Designing a nanobody against a response regulator receiver protein

The target is a response regulator receiver protein from Geobacteraceae, and the sequence used may be a single domain of it. The binding site spans helices, a strand and neighbouring loops.

Target sequence: MRSLIVDDDDIGRLMLATFLEDFGPCDQAENGQQALDLIDAATAEGNSYNLICLDIVMPVMDGTTTLRGIRERDQKQGGRTKVFMISACSSPEDIQDAFFEGDCDDYVVKPFQREAVSQMLQRHKLI

Starting nanobody: QVQLQESGGGLVQAGGSLRLSCAASGTSIIDFTVGWYRQAPGKERELVAGIFSTGATAYADSVKSRFTISRDNAKNTVYLQMNSLKPEDTAVYYCAAVNLAGDRTLYWGQGTQVTVSS

The predicted pose of the binder on its target:
Amino acid sequence: MRSLIVDDDDIGRLMLATFLEDFGPCDQAENGQQALDLIDAATAEGNSYNLICLDIVMPVMDGTTTLRGIRERDQKQGGRTKVFMISACSSPEDIQDAFFEGDCDDYVVKPFQREAVSQMLQRHKLI
Amino acid sequence: QVQLQESGGGLVQAGGSLRLSCAASGTSIIDFTVGWYRQAPGKERELVAGIFSTGATAYADSVKSRFTISRDNAKNTVYLQMNSLKPEDTAVYYCAAVNLAGDRTLYWGQGTQVTVSS
């Protein structure tokens, strides 16, 4: 598994990276533009990310705009990258979006727990 | 075939409590994100509470601290404990479920009526 974490929160990003590194290389970005640049570079190398964990609220380019950019790339390549949105707390909007929006694949909810993250990876057949 | 069946609705006086149940059949609910919605007469259906497969929960502001969603995966059931009920909580309550790691089909229950008298 090759993963990318996109989050401007340094502590949360490093903690989640520690969990994901058990399962393969994990790159990090602090905003959506850095993320899209890394995604394009990985694709050009023939080693695309299997998982992107994407924070909703970020400077420069937010999570919603970044997700759209990811899905546009997926459409051109004929695939669907696994994208988990990072939520600081469970909000009714996150549940509502899970039921009806369908653009992301799941949610990683803070505070991060190693066992919960591992179970999500297994459910999505990433490990 | 996946089916959701709500139960536990009824008539209750203001300040009272009810516990709604959403029992799933045809699949294990363990991997599902589950929500409770409600619809009052003349109003749009609104999300009341939800629980992710991880166990993380979310609540609408109007019910926060009064309602508690929980899951019992061994019984294949999700609960909504409703305390300190108010007349404005009167509605048909629906259970909804989706497996985000699966085919993402959205399943709905048939609904259970909750009536809170003043």

Numbering runs sequentially along each chain, not by an antibody scheme. The site includes the target's nonpolar P92, I95, A98, F99, F100 and V109, along with charged D105, D106 and R123. Every structure and outcome here is computed, not measured in an assay. Each trial mutates the best nanobody so far, the incumbent, and is compared with it.

Trial 1 is A56S+A96Q+V98T. The binder's A56 rests against target V109, while A96 and V98 meet target F99. The combination is predicted to be severely damaging, and no reliable binding pose emerges. Putting polar groups against nonpolar surface is a plausible cause, though no single mutation can be blamed.

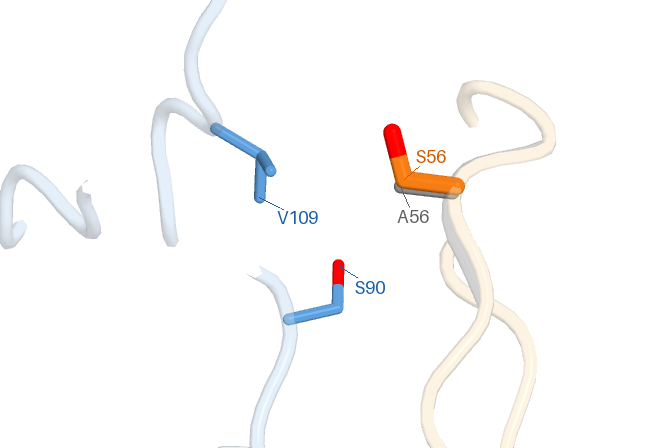
A56S laid onto the incumbent's pose near target S90 and V109, with the old side chain gray, the new one orange and target residues blue. Throughout, dashed lines are the polar contacts of just the one model drawn; a bond that most other predictions lack is treated as absent in the text.

Trial 2 makes G35P+Y59H+L100A. G35 and Y59 graze target F99 and P92 respectively, and L100 lies against target A98, D106 and Y107. The prediction is heavily damaging, with no dependable pose. Alanine probably gives up packing, and proline may distort the backbone.

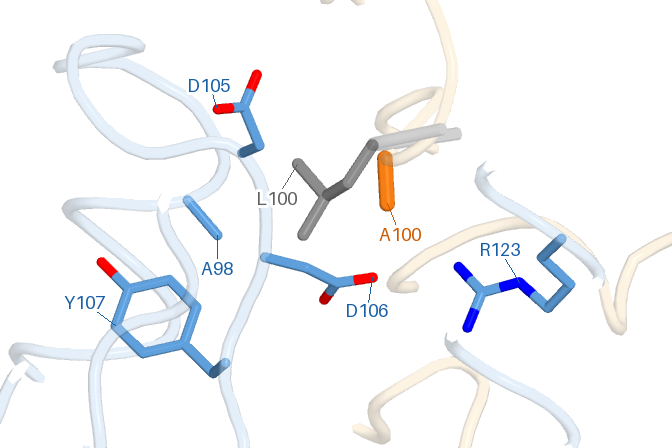
L100A laid onto the incumbent's pose, with target A98, D105, D106, Y107 and R123.

Trial 3 is T54G+L100R+L106I. T54 contacts target M120, L100 meets target A98, D106 and Y107, and L106 covers target F99 and F100. The set is predicted to be advantageous and becomes the incumbent. R100 keeps leucine's partners and adds hydrogen bonds to the target backbone at A98 and C104. I106 holds the same phenylalanines, and G54 only brushes target A116. Elsewhere, binder A58 gains target I95, binder R104 forms a salt bridge with target D105, and binder Y37 loses target F100. Arginine's long stem and hydrogen-bonding tip may explain the gain, but its effect is not isolated.

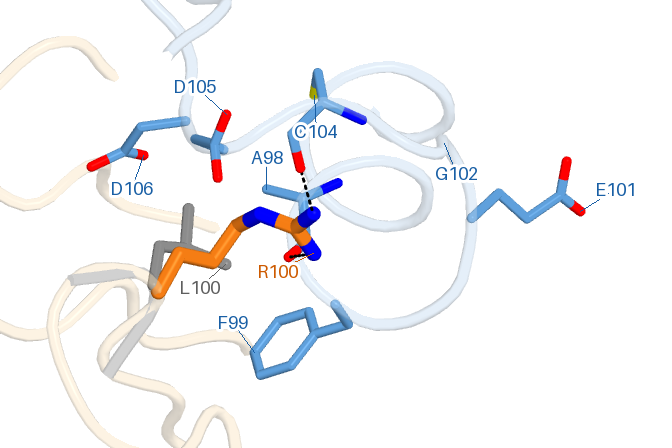
L100R with target A98, F99, E101, G102, C104, D105 and D106.

Trial 4 makes T33L in CDR1, the first binding loop, where threonine scarcely reaches target I95, A98 and F99. This mutation is predicted to be strongly advantageous and is carried forward. Leucine packs against those same residues, probably filling a hydrophobic space that the shorter, polar threonine leaves open.

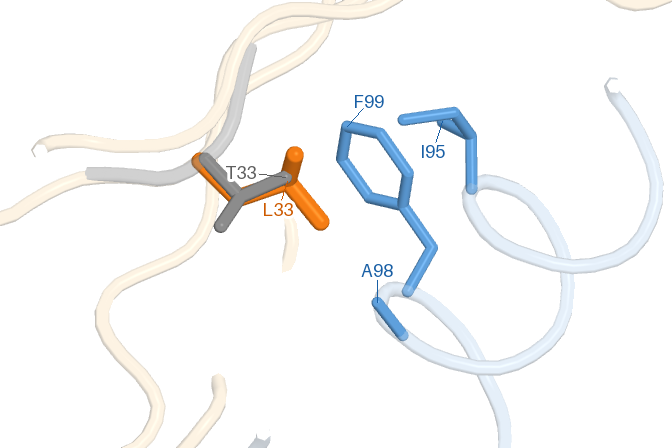
T33L with target I95, A98 and F99.

Trial 5 is V34I+F52I+I106P. V34 grazes target F99, F52 in CDR2 lies against target C89, I95, A98 and V109, and I106 covers target F99 and F100. Together they are predicted to be very damaging. Positions 34 and 106 keep their partners, but I52 retains only V109, and contacts shift elsewhere. Losing the broad aromatic ring is a likely cause, although proline may also strain CDR3.

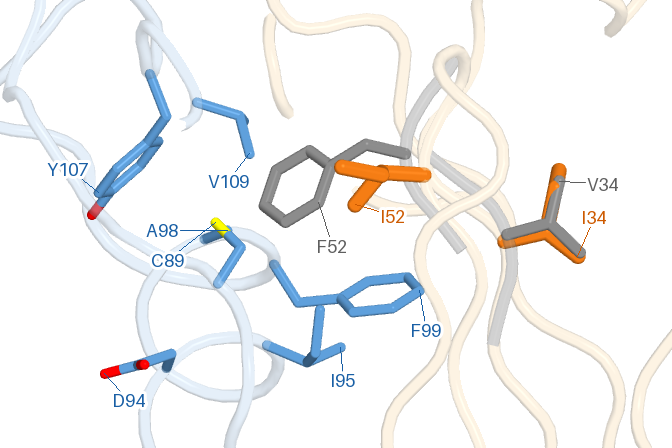
F52I+V34I with target residues including C89, I95, A98, F99 and V109.

Trial 6 makes R104K in CDR3. The arginine forms a salt bridge with target D105, hydrogen-bonds to the target backbone at G102 and C104, and sits near the target's similarly charged R80. The swap is predicted to be tolerated, with essentially no change, so the incumbent stays. Lysine simply packs against D105, and binder R100 loses target Y107. Less repulsion from R80 may offset the lost bonds.

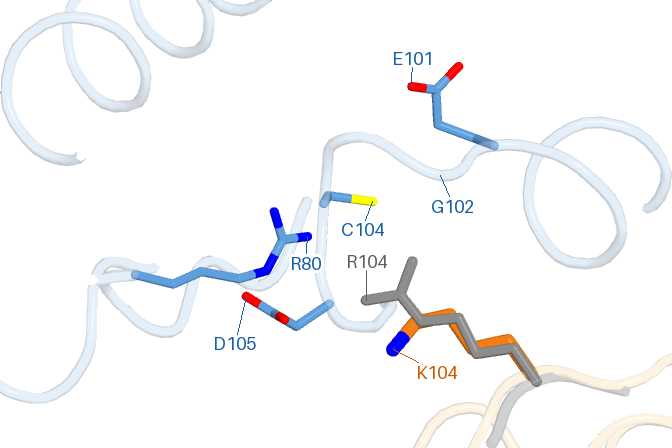
R104K with target R80, E101, G102, C104 and D105.

Trial 7 is G35H+F52V+Y59N. G35 and Y59 lightly touch target F99 and P92, while F52 spans target C89, I95, A98 and V109. The predicted effect is severely damaging, and the binder cannot be placed with confidence. Valine probably cannot replace the ring, and histidine may crowd a spot suited to glycine.

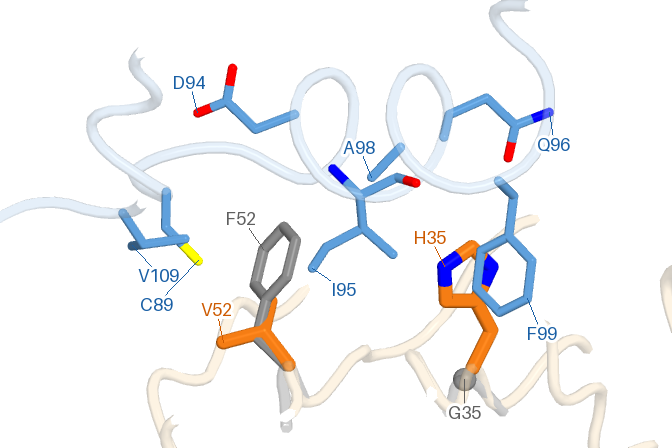
F52V+G35H laid onto the incumbent's pose, with target residues including C89, I95, F99 and V109.

Trial 8 makes I30S+D31H+A58N. I30 has no lasting target contact, D31 forms a salt bridge with target R123, and A58 meets target S91 and I95. These mutations are predicted to be advantageous, and all enter the incumbent. S30 still has no steady partner, and H31 packs against R123 with a hydrogen bond replacing the salt bridge. N58 keeps alanine's partners, adds target P92 and hydrogen-bonds to the backbone of target C89. That fit to the target loop may help, though the contributions cannot be separated.

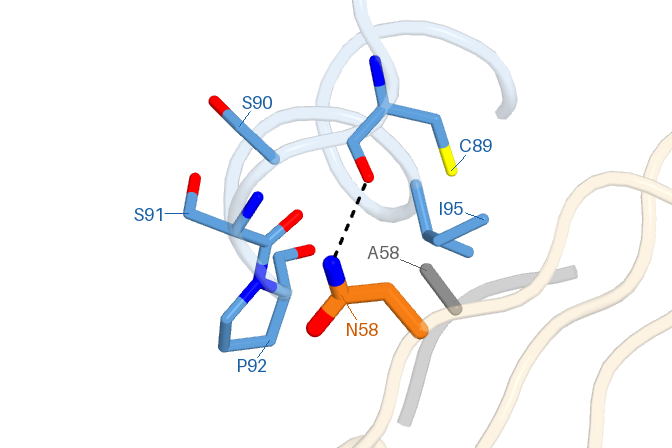
A58N with target C89, S90, S91, P92 and I95.

Trial 9 is A101Y, at a CDR3 alanine resting on target R123 and H124. It is predicted to be highly damaging. Tyrosine keeps these partners and adds a hydrogen bond to the R123 backbone, so the contacts do not explain the result. Its bulk may be hard to accommodate.

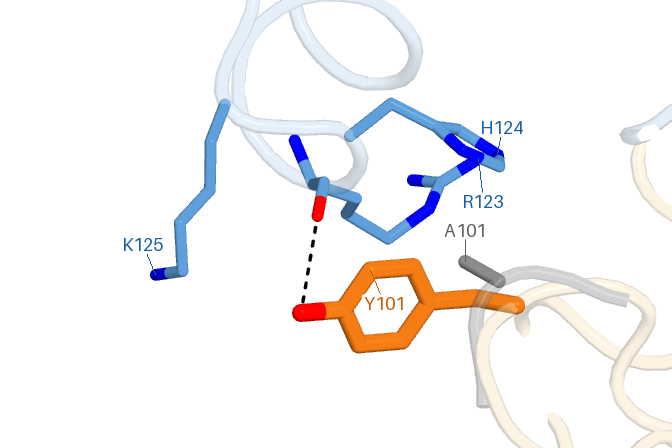
A101Y with target R123, H124 and K125.

Trial 10 makes I51T, at a CDR2 residue that only brushes target I95. The change is predicted to be very damaging. Threonine has no steady target contact, and binder A56 loses its packing against target C89. Isoleucine may support the loop's shape from within.

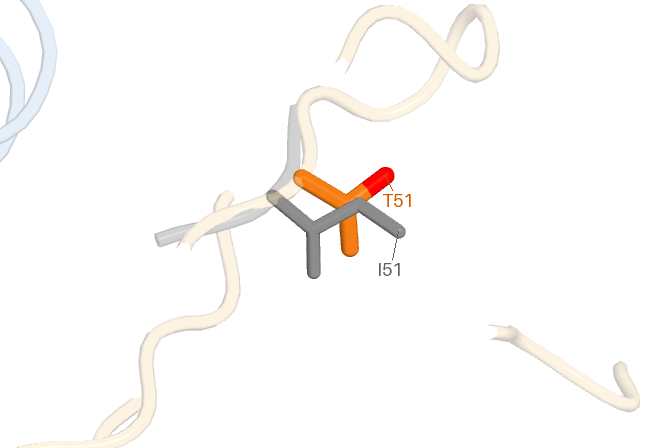
I51T, with no target residue close enough to be drawn.

Trial 11 is G54S, at a CDR2 glycine that now lacks steady target contact. The prediction is strongly damaging. Serine grazes target V109, binder A56 shifts from target C89 to V109, and binder R100 loses target Y107. Glycine may allow a turn that serine disfavors, consistent with the earlier gain when the threonine here is replaced.

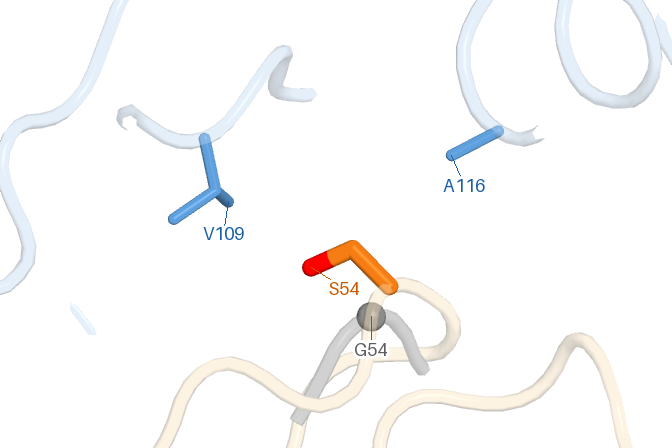
G54S with target V109 and A116.

Trial 12 combines H31D+I51T+G54S. H31 hydrogen-bonds to target R123, I51 grazes target I95, and G54 has no steady partner. This set is predicted to be severely damaging and yields no reliable pose. I51T and G54S are each costly alone, so little can be inferred about H31D.

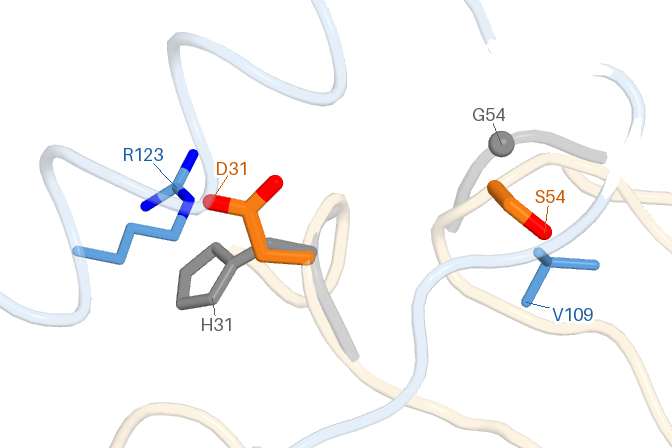
G54S+H31D laid onto the incumbent's pose, with target V109 and R123.

Trial 13 makes V98D, at a CDR3 valine lying against target F99. Aspartate is predicted to be highly damaging, leaving no trustworthy pose. Burying a negative charge against a phenyl ring probably strips it of water without offering a partner.

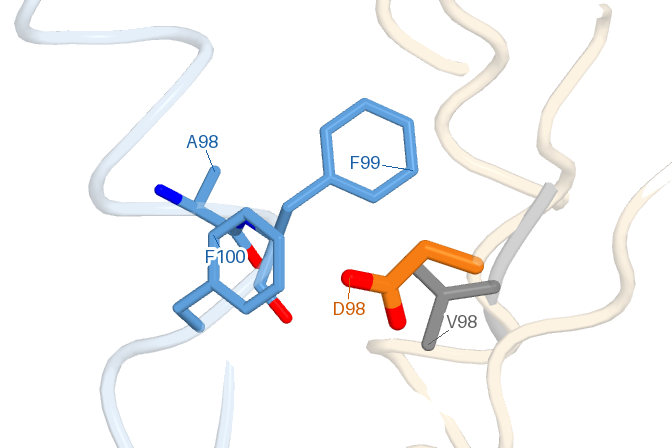
V98D laid onto the incumbent's pose, with target A98, F99 and F100.

Trial 14 is H31D+G54S+T105K. H31 hydrogen-bonds to target R123, while G54 and T105 have no lasting target contacts. The predicted outcome is heavily damaging. D31 regains its salt bridge, S54 skims target V109, Q113 and A116, K105 finds no steady partner, and binder L33 loses target I95. Given its effect alone, G54S could account for the loss.

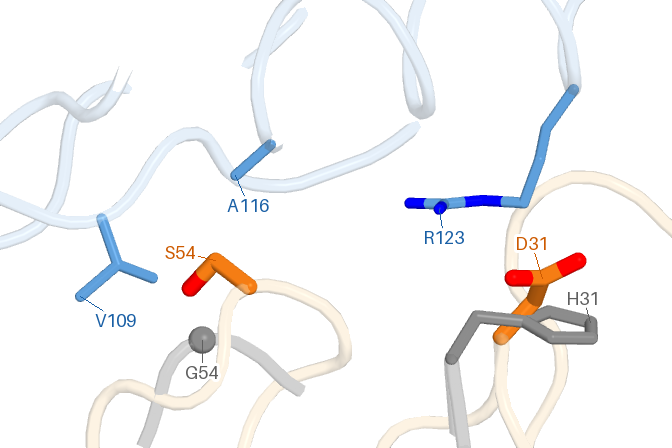
H31D+G54S with target V109, A116 and R123.

Trial 15 makes G35L+T57R+N58V. G35 and T57 brush target F99 and C89, while N58 bonds to the C89 backbone and meets target S91, P92 and I95. The combination is predicted to be very damaging, with no dependable placement. Valine's side chain cannot form that hydrogen bond, and the other, larger residues may crowd the interface.

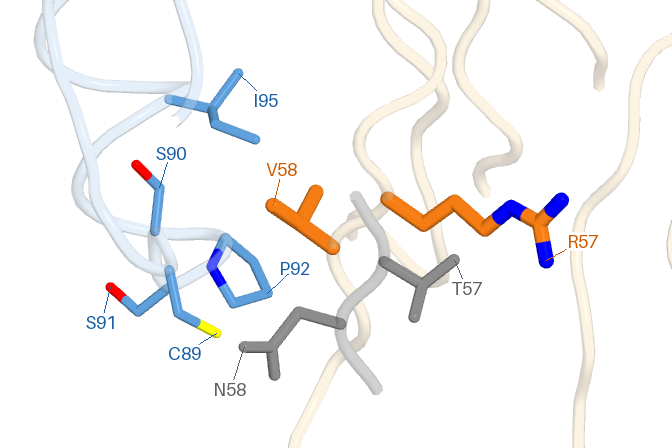
N58V+T57R with target C89, S90, S91, P92 and I95.

Trial 16 is F52V+A97V+R104L. F52 covers target C89, I95, A98 and V109, A97 grazes target F99, and R104 bonds to the target backbone at G102 and C104. These changes are predicted to be severely damaging, and no convincing pose results. Losing both the ring and arginine's hydrogen bonds is a plausible reason.

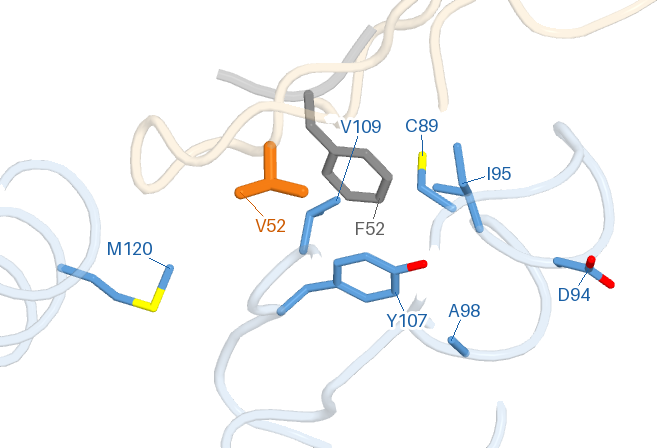
F52V with target residues including C89, I95, A98, Y107 and V109.

The best design is the incumbent from trial 8, carrying I30S+D31H+T33L+T54G+A58N+L100R+L106I. It is predicted to be far better than the start, with a confidently modelled interface.

Final nanobody: QVQLQESGGGLVQAGGSLRLSCAASGTSISHFLVGWYRQAPGKERELVAGIFSGGATNYADSVKSRFTISRDNAKNTVYLQMNSLKPEDTAVYYCAAVNRAGDRTIYWGQGTQVTVSS

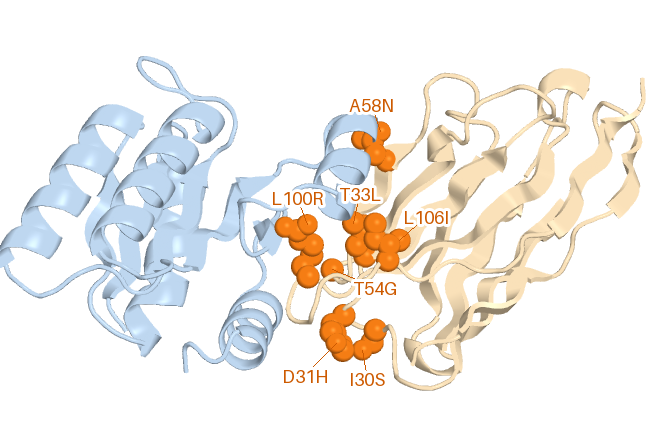
The final complex, with the target pale blue, the binder pale orange and side chains that differ from the start as orange spheres.

The predictions favor a binder that covers target I95, A98, F99 and F100 with nonpolar side chains. Leucine at binder position 33 is the clearest single gain, and it sits with aromatic F52 and Y37 and aliphatic L47, A96, V98 and I106. Around this core, the favored design reaches the target backbone with N58, R100 and R104, and target R123 with H31. Lysine is tolerated at 104, while support for H31, N58 and R100 comes only from grouped mutations.

The predictions also favor keeping isoleucine at 51, glycine at 54 and a small alanine at 101. They argue against a negative charge at 98 and, on evidence from combinations only, against shrinking F52 or replacing G35.